Researcher: The target is a rubrerythrin diiron-binding domain-containing protein from Bacillota: MAVGGIEVPWEYDELVRLTRQALQDEREAAAFYDQLLRQVYRYDTVQALAQARHDERIHVMLLEDILRELTGMEPPPAGEVRPPVYGTVEEALRVALADEKEAIAFYERLAKMAITPAMRRTFLRIREDEILHATLLEALLRPDPPWMQNE

The starting binder is a 90-residue minibinder: MEELEKILKDDLKEIEENFEEIEKLYEKYPPEELEELAEPFYYEIADRLLDKDYEKAKEILYENPEKKKEFKAKVMPYAVLKFLLRKVKQ

Predicted structure:
């Protein structure tokens, strides 16, 4: 069931293109969190990043299913992913937060473009996970109390 | 059940080999603290289910909230043991 078949070809092509972009972004996010997990030791940080990595891997699975539905073909397997280089853990957490916020808007757009109710629900559930990730990362970036900030 | 044992086979062997020291450490932690500290190991085990059986992982970890809760409850004791094993080896 679609919106009357191919009523707006560019909108369908755009959905496929953006879903492919989302798949690539999720694969990169999982690798980024995996790399960062090897460098962090605080349990609140490890817990948040482990949850995020797990969720991003679930998202990869879901997006692959959506692409199969949209294209009738298997998506290409993940290639080698090189996460960005960062100088400090705090810098990495800020990058991750910015990326998660961008993802929230991205999945909101995908949900509006979805061609089935199931696809829309999937994009919206992914968006909710990205909101949770942003919330967790914001908490990790909250500064120490003022009396502990003296250098 | 048997799927969980397959996922954890190598871990269970290593836990058994170090069980005396794991047991000593277990007694030093409040139970609630252990479950919190073990959460990263829960996700590691859940990720192995994704690796081993894509369709089953989708069903358990995403589609069915009741199955997800049941899976987590079954896995958490092993996640705690994995946390303690890591501490023994530090």
């Amino acid at each position: 069931m679609a919106v009357g078949g191919i009523e707006v070809p560019w909108e369908y092509d755009e959905l496929v293109r953006l879903t492919r972009q989302a798949l690539q972004d999720e694969r990169e996010a999982a690798a980024f969190y995996d790399q960062l997990l090897r460098q962090v030791y605080r349990y609140d940080t490890v817990q948040a990043l482990a949850q995020a990595r797990h969720d991003e891997r679930i998202h990869v699975m879901l997006l692959e299913d959506i692409l199969r539905e949209l294209t009738g073909m298997e998506p290409p397997p993940a290639g080698e992913v090189r996460p960005p280089v960062y100088g400090t853990v705090e810098e990495a957490l800020r990058v991750a937060l910015a990326d998660e916020k961008e993802a929230i808007a991205f999945y909101e757009r995908l949900a509006k473009m979805a061609i089935t109710p199931a696809m829309r629900r999937t994009f919206l559930r992914i968006r909710e996970d990205e909101i949770l990730h942003a919330t967790l990362l914001e908490a990790l970036l909250r500064p120490d109390p003022p009396w502990m900030q003296n250098e | 059940m048997e799927e969980l044992e397959k996922i954890l086979k190598d871990d269970l062997k290593e836990i058994e080999e170090n069980f005396e020291e794991i047991e000593k450490l277990y007694e030093k932690y409040p139970p609630e603290e252990l479950e919190e500290l073990a959460e990263p190991f829960y996700y590691e085990i859940a990720d192995r289910l994704l690796d081993k059986d894509y369709e089953k992982a989708k069903e358990i970890l995403y589609e069915n909230p009741e199955k997800k809760k049941e899976f987590k409850a079954k896995v958490m004791p092993y996640a705690v043991l994995k946390f303690l094993l890591r501490k023994v080896k530090q």

Where do they meet?

Modeller: The binder's second and third helices lie against a helical face of the target, running from Tyr43 to Asp65 and including Arg125. All structures and outcomes here are computed, not measured.

Researcher: Binder Lys58 rests against target Met61 and forms a salt bridge with Asp65. What does Lys58→Asn do?

Modeller: It ranks far worse, with no reliable placement on the target. Asparagine is shorter and neutral, so it probably gives up both interactions.

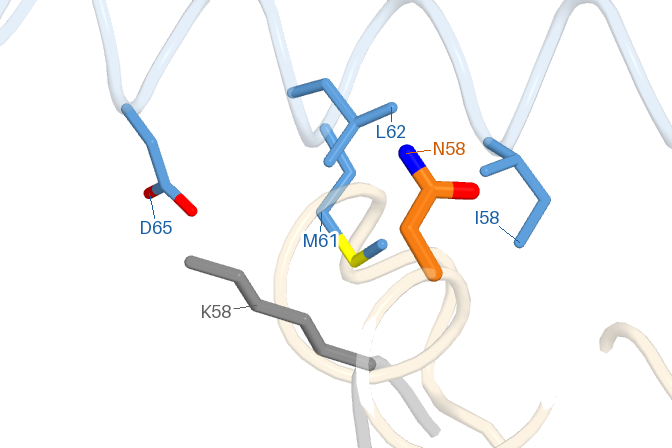
Lys58→Asn overlaid on the earlier pose near Met61 and Asp65, with the old side chain gray, the new orange and target residues blue. In every panel, a dashed line is a polar contact in that particular model; the description keeps to bonds found in a majority of the models.

Researcher: What about Tyr29→Glu, Lys69→Ala and Phe83→Tyr together? Only Phe83 touches the target, grazing its Tyr43.

Modeller: The design comes out far behind, its position uncertain. The contacts don't explain why.

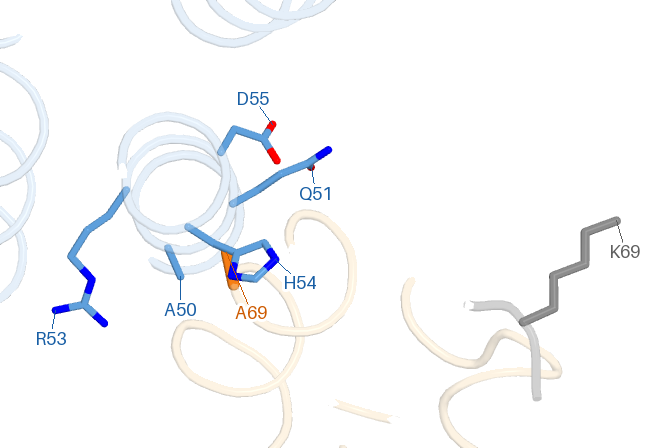
Lys69→Ala overlaid on the earlier pose, with target Gln51, His54 and Asp55.

Researcher: Next are Asp47→Asn, Tyr54→Ile and Phe83→Trp. Asp47 pairs with target Arg53 and Arg57 and hydrogen-bonds to His54. Tyr54 lies against Met61, hydrogen-bonding to its backbone and to Glu64.

Modeller: This ranks far worse and finds no dependable docking. Losing the charge opposite the arginines is a plausible cause, though the substitutions can't be separated.

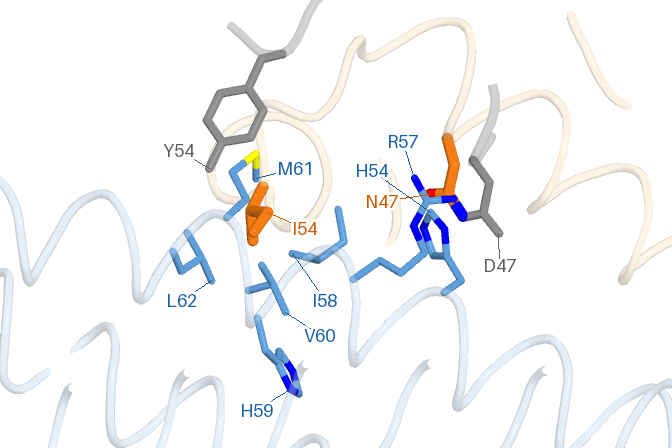
Asp47→Asn and Tyr54→Ile overlaid on the earlier pose, with target His54, Arg57 and Met61.

Researcher: And Tyr54→Lys alone, at that same spot by Met61 and Glu64?

Modeller: It comes out far ahead in the prediction and becomes the working design. The lysine only brushes those residues, while binder Glu39 gains a hydrogen bond to Gln47 and binder Glu55 sits near the like-charged Asp65. A positive charge may suit this acidic patch, although no salt bridge from Lys54 appears here.

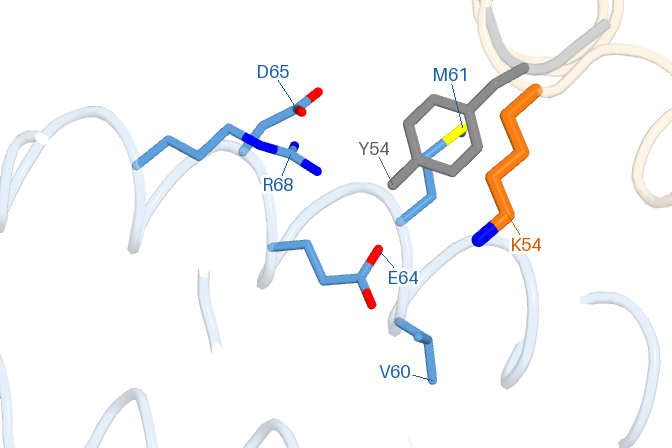
Tyr54→Lys beside target Met61, Glu64 and Asp65.

Researcher: Binder Tyr62 lies against target Ile58, Leu62 and Arg125, and hydrogen-bonds to that arginine. How does Tyr62→Ser fare?

Modeller: Far worse than the working design, with no clear binding arrangement. Serine keeps a hydroxyl but presumably cannot cover the surface that the ring does.

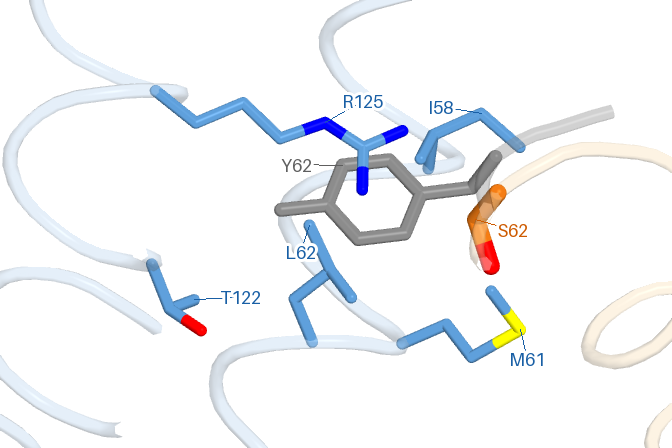
Tyr62→Ser with target Ile58, Leu62 and Arg125.

Researcher: Take Ala46→Ser, Asp47→Glu and Leu61→Ile. Ala46 grazes target His54, Asp47 holds His54 and the arginines, and Leu61 meets Ile58.

Modeller: Together they fall far behind, and the placement is unreliable. Each is chemically modest, which suggests a tight fit without identifying the cause.

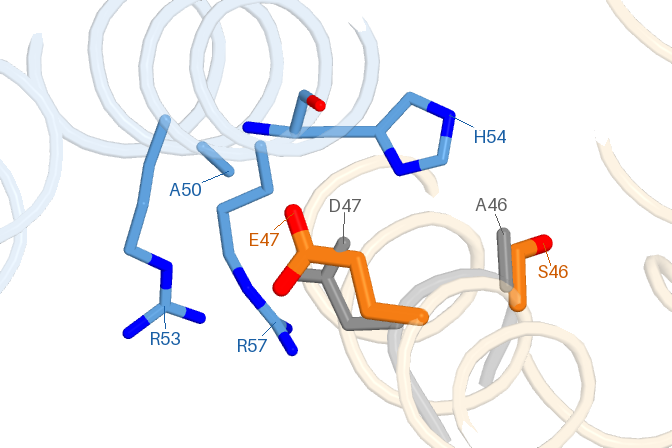
Asp47→Glu and Ala46→Ser overlaid on the earlier pose, with target Arg53, His54 and Arg57.

Researcher: What does Asp47→Glu do to those contacts by itself?

Modeller: The design ranks worse. Glutamate keeps the His54 hydrogen bond and Arg57 salt bridge but loses Arg53. The charge is unchanged, so the extra methylene probably shifts the carboxylate from where it can engage both arginines.

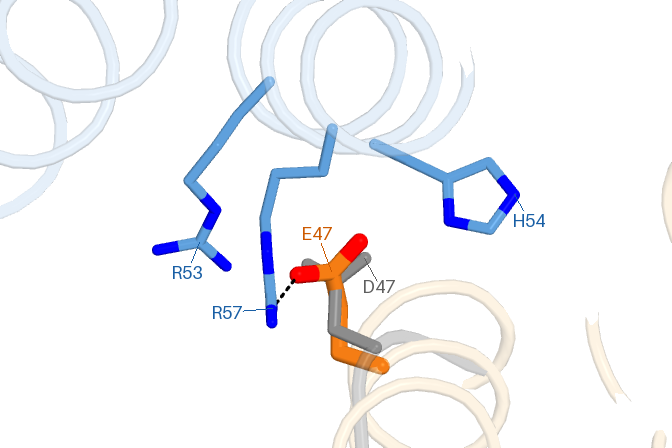
Asp47→Glu among target Arg53, His54 and Arg57.

Researcher: Binder Lys52 has no lasting target contact. What about Lys52→Ala?

Modeller: That ranks better and is carried forward. Alanine makes no steady contact either, and binder Glu39 and Tyr62 lose their packing against Gln47 and Ile58, respectively. The contacts don't account for the gain, though alanine may stabilize the helix.

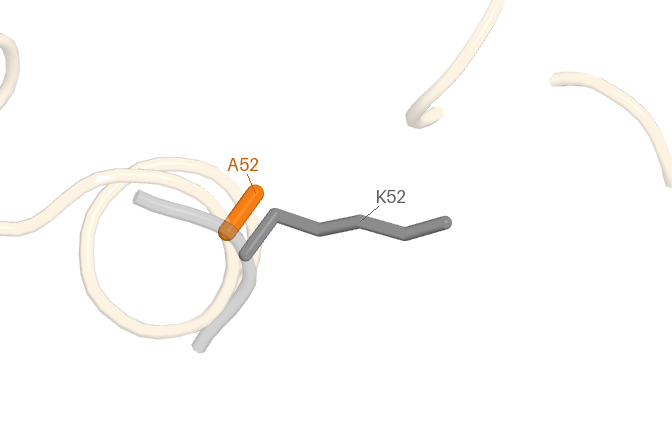
Lys52→Ala, with no target residue near enough to draw.

Researcher: And Ala46→Ile, where the alanine just reaches target His54?

Modeller: The prediction puts it far behind. Isoleucine presses against His54 and binder Glu39 regains Gln47, but binder Leu61 loses Ile58. The added bulk may push the binder out of its seat, so a new contact need not help.

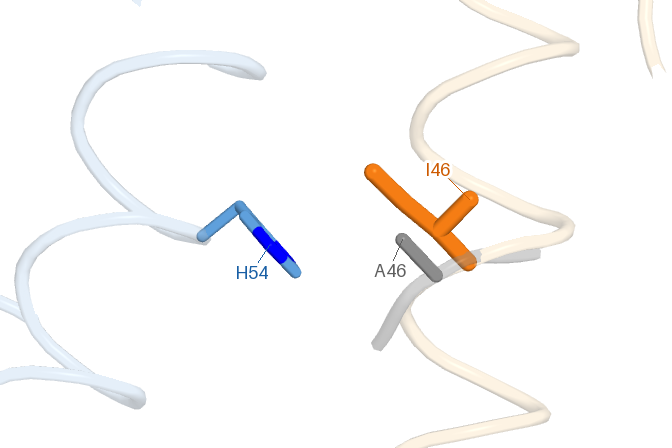
Ala46→Ile next to target His54.

Researcher: Now Tyr43→Glu, Lys54→Val and Leu61→Phe. Binder Tyr43 covers target Ala50, Gln51 and His54, Lys54 by now forms a salt bridge with Glu64, and Leu61 touches Ile58.

Modeller: The combination ranks far worse, without a settled position. It removes an aromatic surface and a charge pair while enlarging a packed side chain, and any of these could matter.

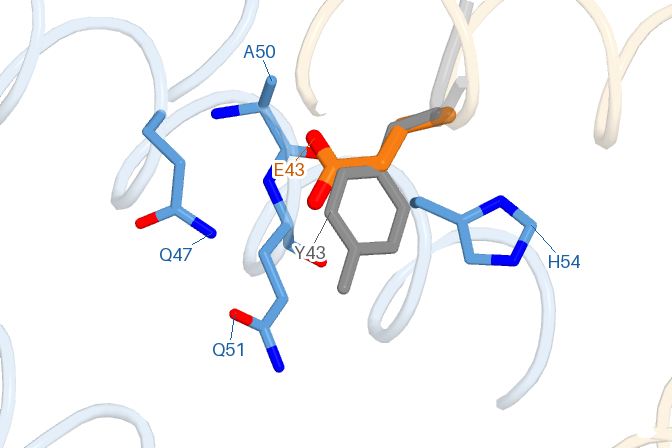
Tyr43→Glu overlaid on the earlier pose, with target Ala50, Gln51 and His54.

Researcher: How about Glu44→Trp, Lys58→Val and Tyr62→Asn? Glu44 has no steady partner, Lys58 meets target Met61 and Asp65, and Tyr62 meets Leu62, Thr122 and Arg125.

Modeller: These come out far behind, with the docking uncertain. That fits the earlier losses from shortening positions 58 and 62, but says little about the tryptophan.

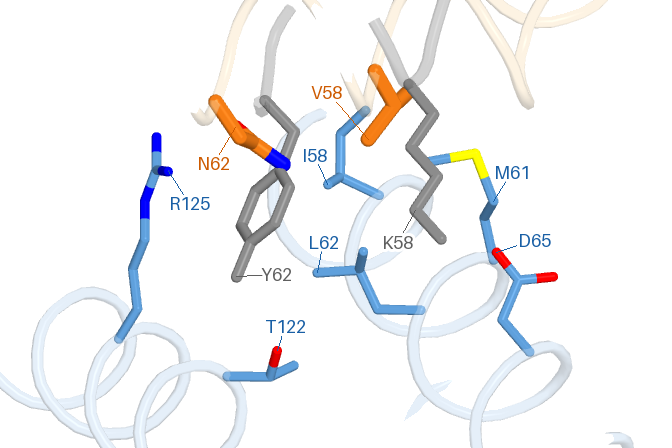
Tyr62→Asn and Lys58→Val overlaid on the earlier pose, with target Met61, Leu62, Asp65 and Arg125.

Researcher: Consider Tyr26→Ala, Glu55→Lys and Arg86→Ser. Glu55 sits close to target Asp65, and the others make no steady contact.

Modeller: This design comes out ahead, and all three join the working design. None of the new residues touches the target consistently. Relieving repulsion from Asp65 is a reasonable explanation, but Glu55→Lys is not tested alone.

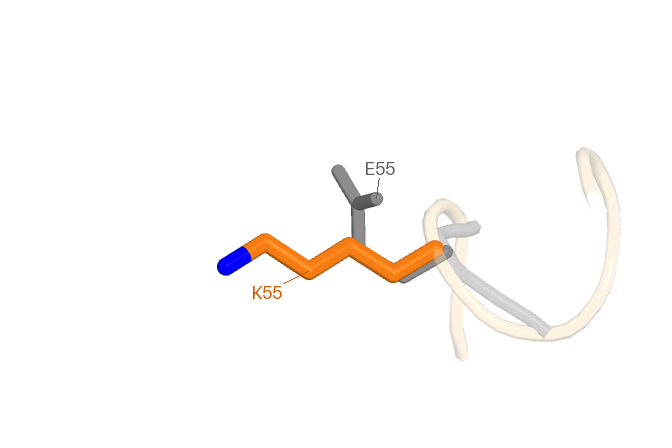
Glu55→Lys, with no target residue within drawing range.

Researcher: Then Asp47→Glu, Leu50→Phe and Lys54→Glu? Asp47 holds the arginines and His54, Leu50 nestles against target Arg57, Ile58 and Met61, and Lys54 pairs with Glu64.

Modeller: It ranks far worse, and no trustworthy arrangement emerges. Glu47 is already unfavorable alone, Glu54 would face a like charge, and phenylalanine may crowd the leucine's space.

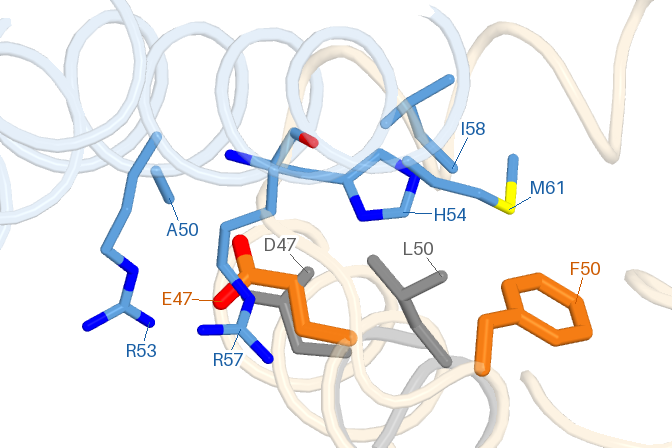
Asp47→Glu and Leu50→Phe overlaid on the earlier pose, with target Arg53, Arg57, Ile58 and Met61.

Researcher: What of Glu36→Lys, Asp47→Glu and Leu61→Ile? Glu36 has a backbone hydrogen bond with target Tyr43, and the others keep their partners.

Modeller: Far behind in the prediction, with the placement in doubt. The drop exceeds that of Asp47→Glu alone in an earlier design, so the other substitutions may contribute.

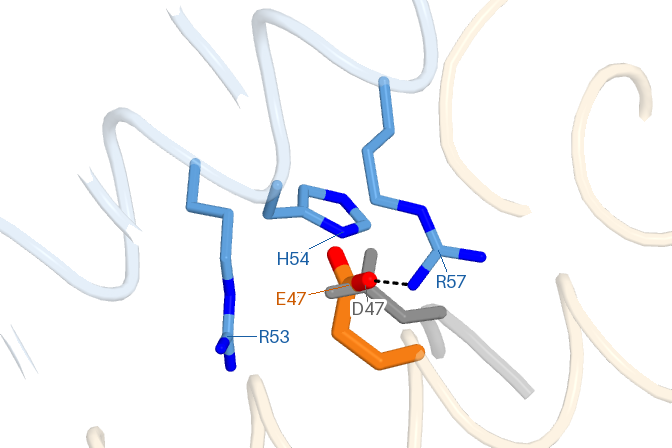
Asp47→Glu with target Arg53, His54 and Arg57.

Researcher: And Leu61→Ser alone, opposite target Ile58?

Modeller: That ranks far worse. Serine still touches Ile58 and binder Tyr43 gains a hydrogen bond to Gln51, but Lys54 loses its salt bridge to Glu64. A small polar residue is probably a poor partner for Ile58 and may let the helix shift.

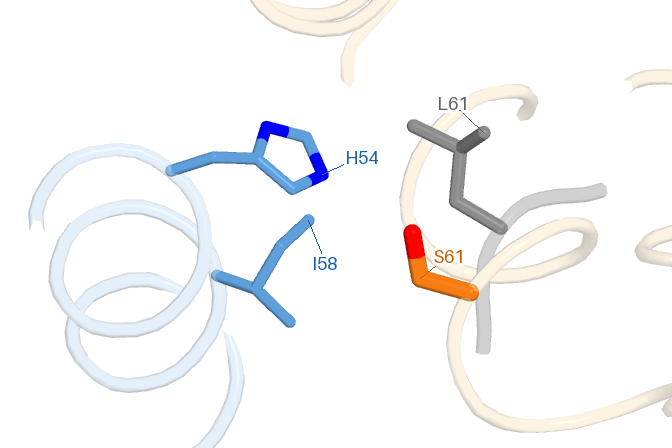
Leu61→Ser near target His54 and Ile58.

Researcher: What happens with Pro40→His, Asp47→Trp and Lys58→Trp? Pro40 rests against target Val46 and Gln47, Asp47 pairs with the arginines, and Lys58 meets Met61, Leu62 and Asp65.

Modeller: The design comes out far behind and lacks a reliable position. Tryptophans cannot replace those salt bridges and may be too large, though no single substitution can be blamed.

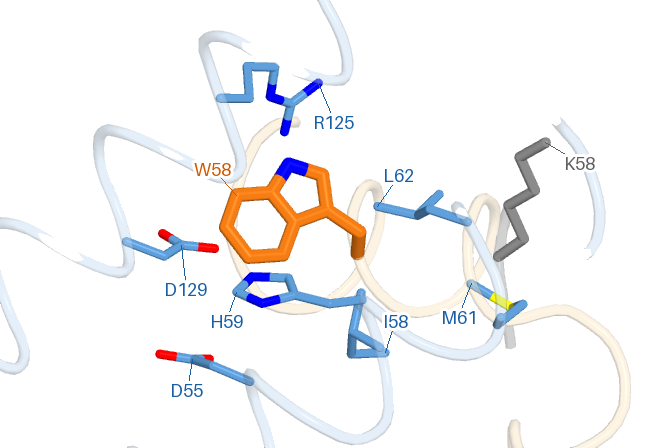
Lys58→Trp overlaid on the earlier pose, with target Ile58, Met61 and Leu62.

Researcher: Which design is best overall?

Modeller: The one carrying Tyr26→Ala, Lys52→Ala, Tyr54→Lys, Glu55→Lys and Arg86→Ser. It ranks far better than the start, with a confidently predicted interface: MEELEKILKDDLKEIEENFEEIEKLAEKYPPEELEELAEPFYYEIADRLLDADKKKAKEILYENPEKKKEFKAKVMPYAVLKFLLSKVKQ

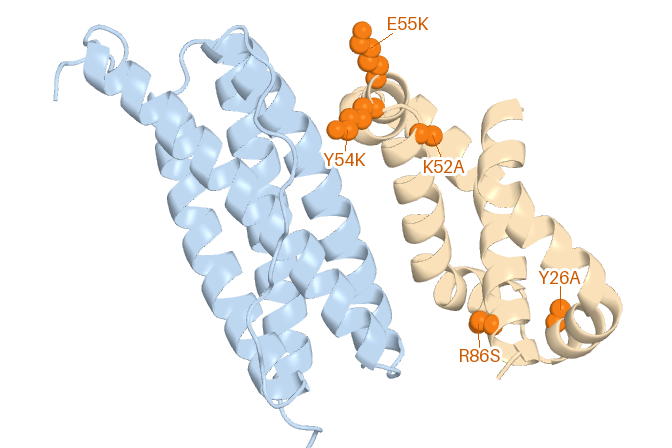
The final complex, with the target pale blue, the binder pale orange and side chains that differ from the start as orange spheres.

Researcher: So what does this target want from a binder?

Modeller: The predictions favor matched charges on either side of a hydrophobic patch. Binder Asp47 engages target Arg53, His54 and Arg57, with Asp51 also pairing with Arg57. At the acidic end, lysines at binder positions 54 and 58 meet Glu64 and Asp65. Between them, binder Leu50 and Leu61 cover Ile58, while the Tyr62 ring lies against Leu62 and Arg125. Binder Leu37, Pro40 and Tyr43 extend the interface along the target helix, though none is varied alone.

Single substitutions argue against lengthening Asp47, putting a bulky residue at 46, or replacing Lys58, Leu61 or Tyr62 with small polar residues. More tentatively, the predictions favor keeping acidic side chains away from target Glu64 and Asp65.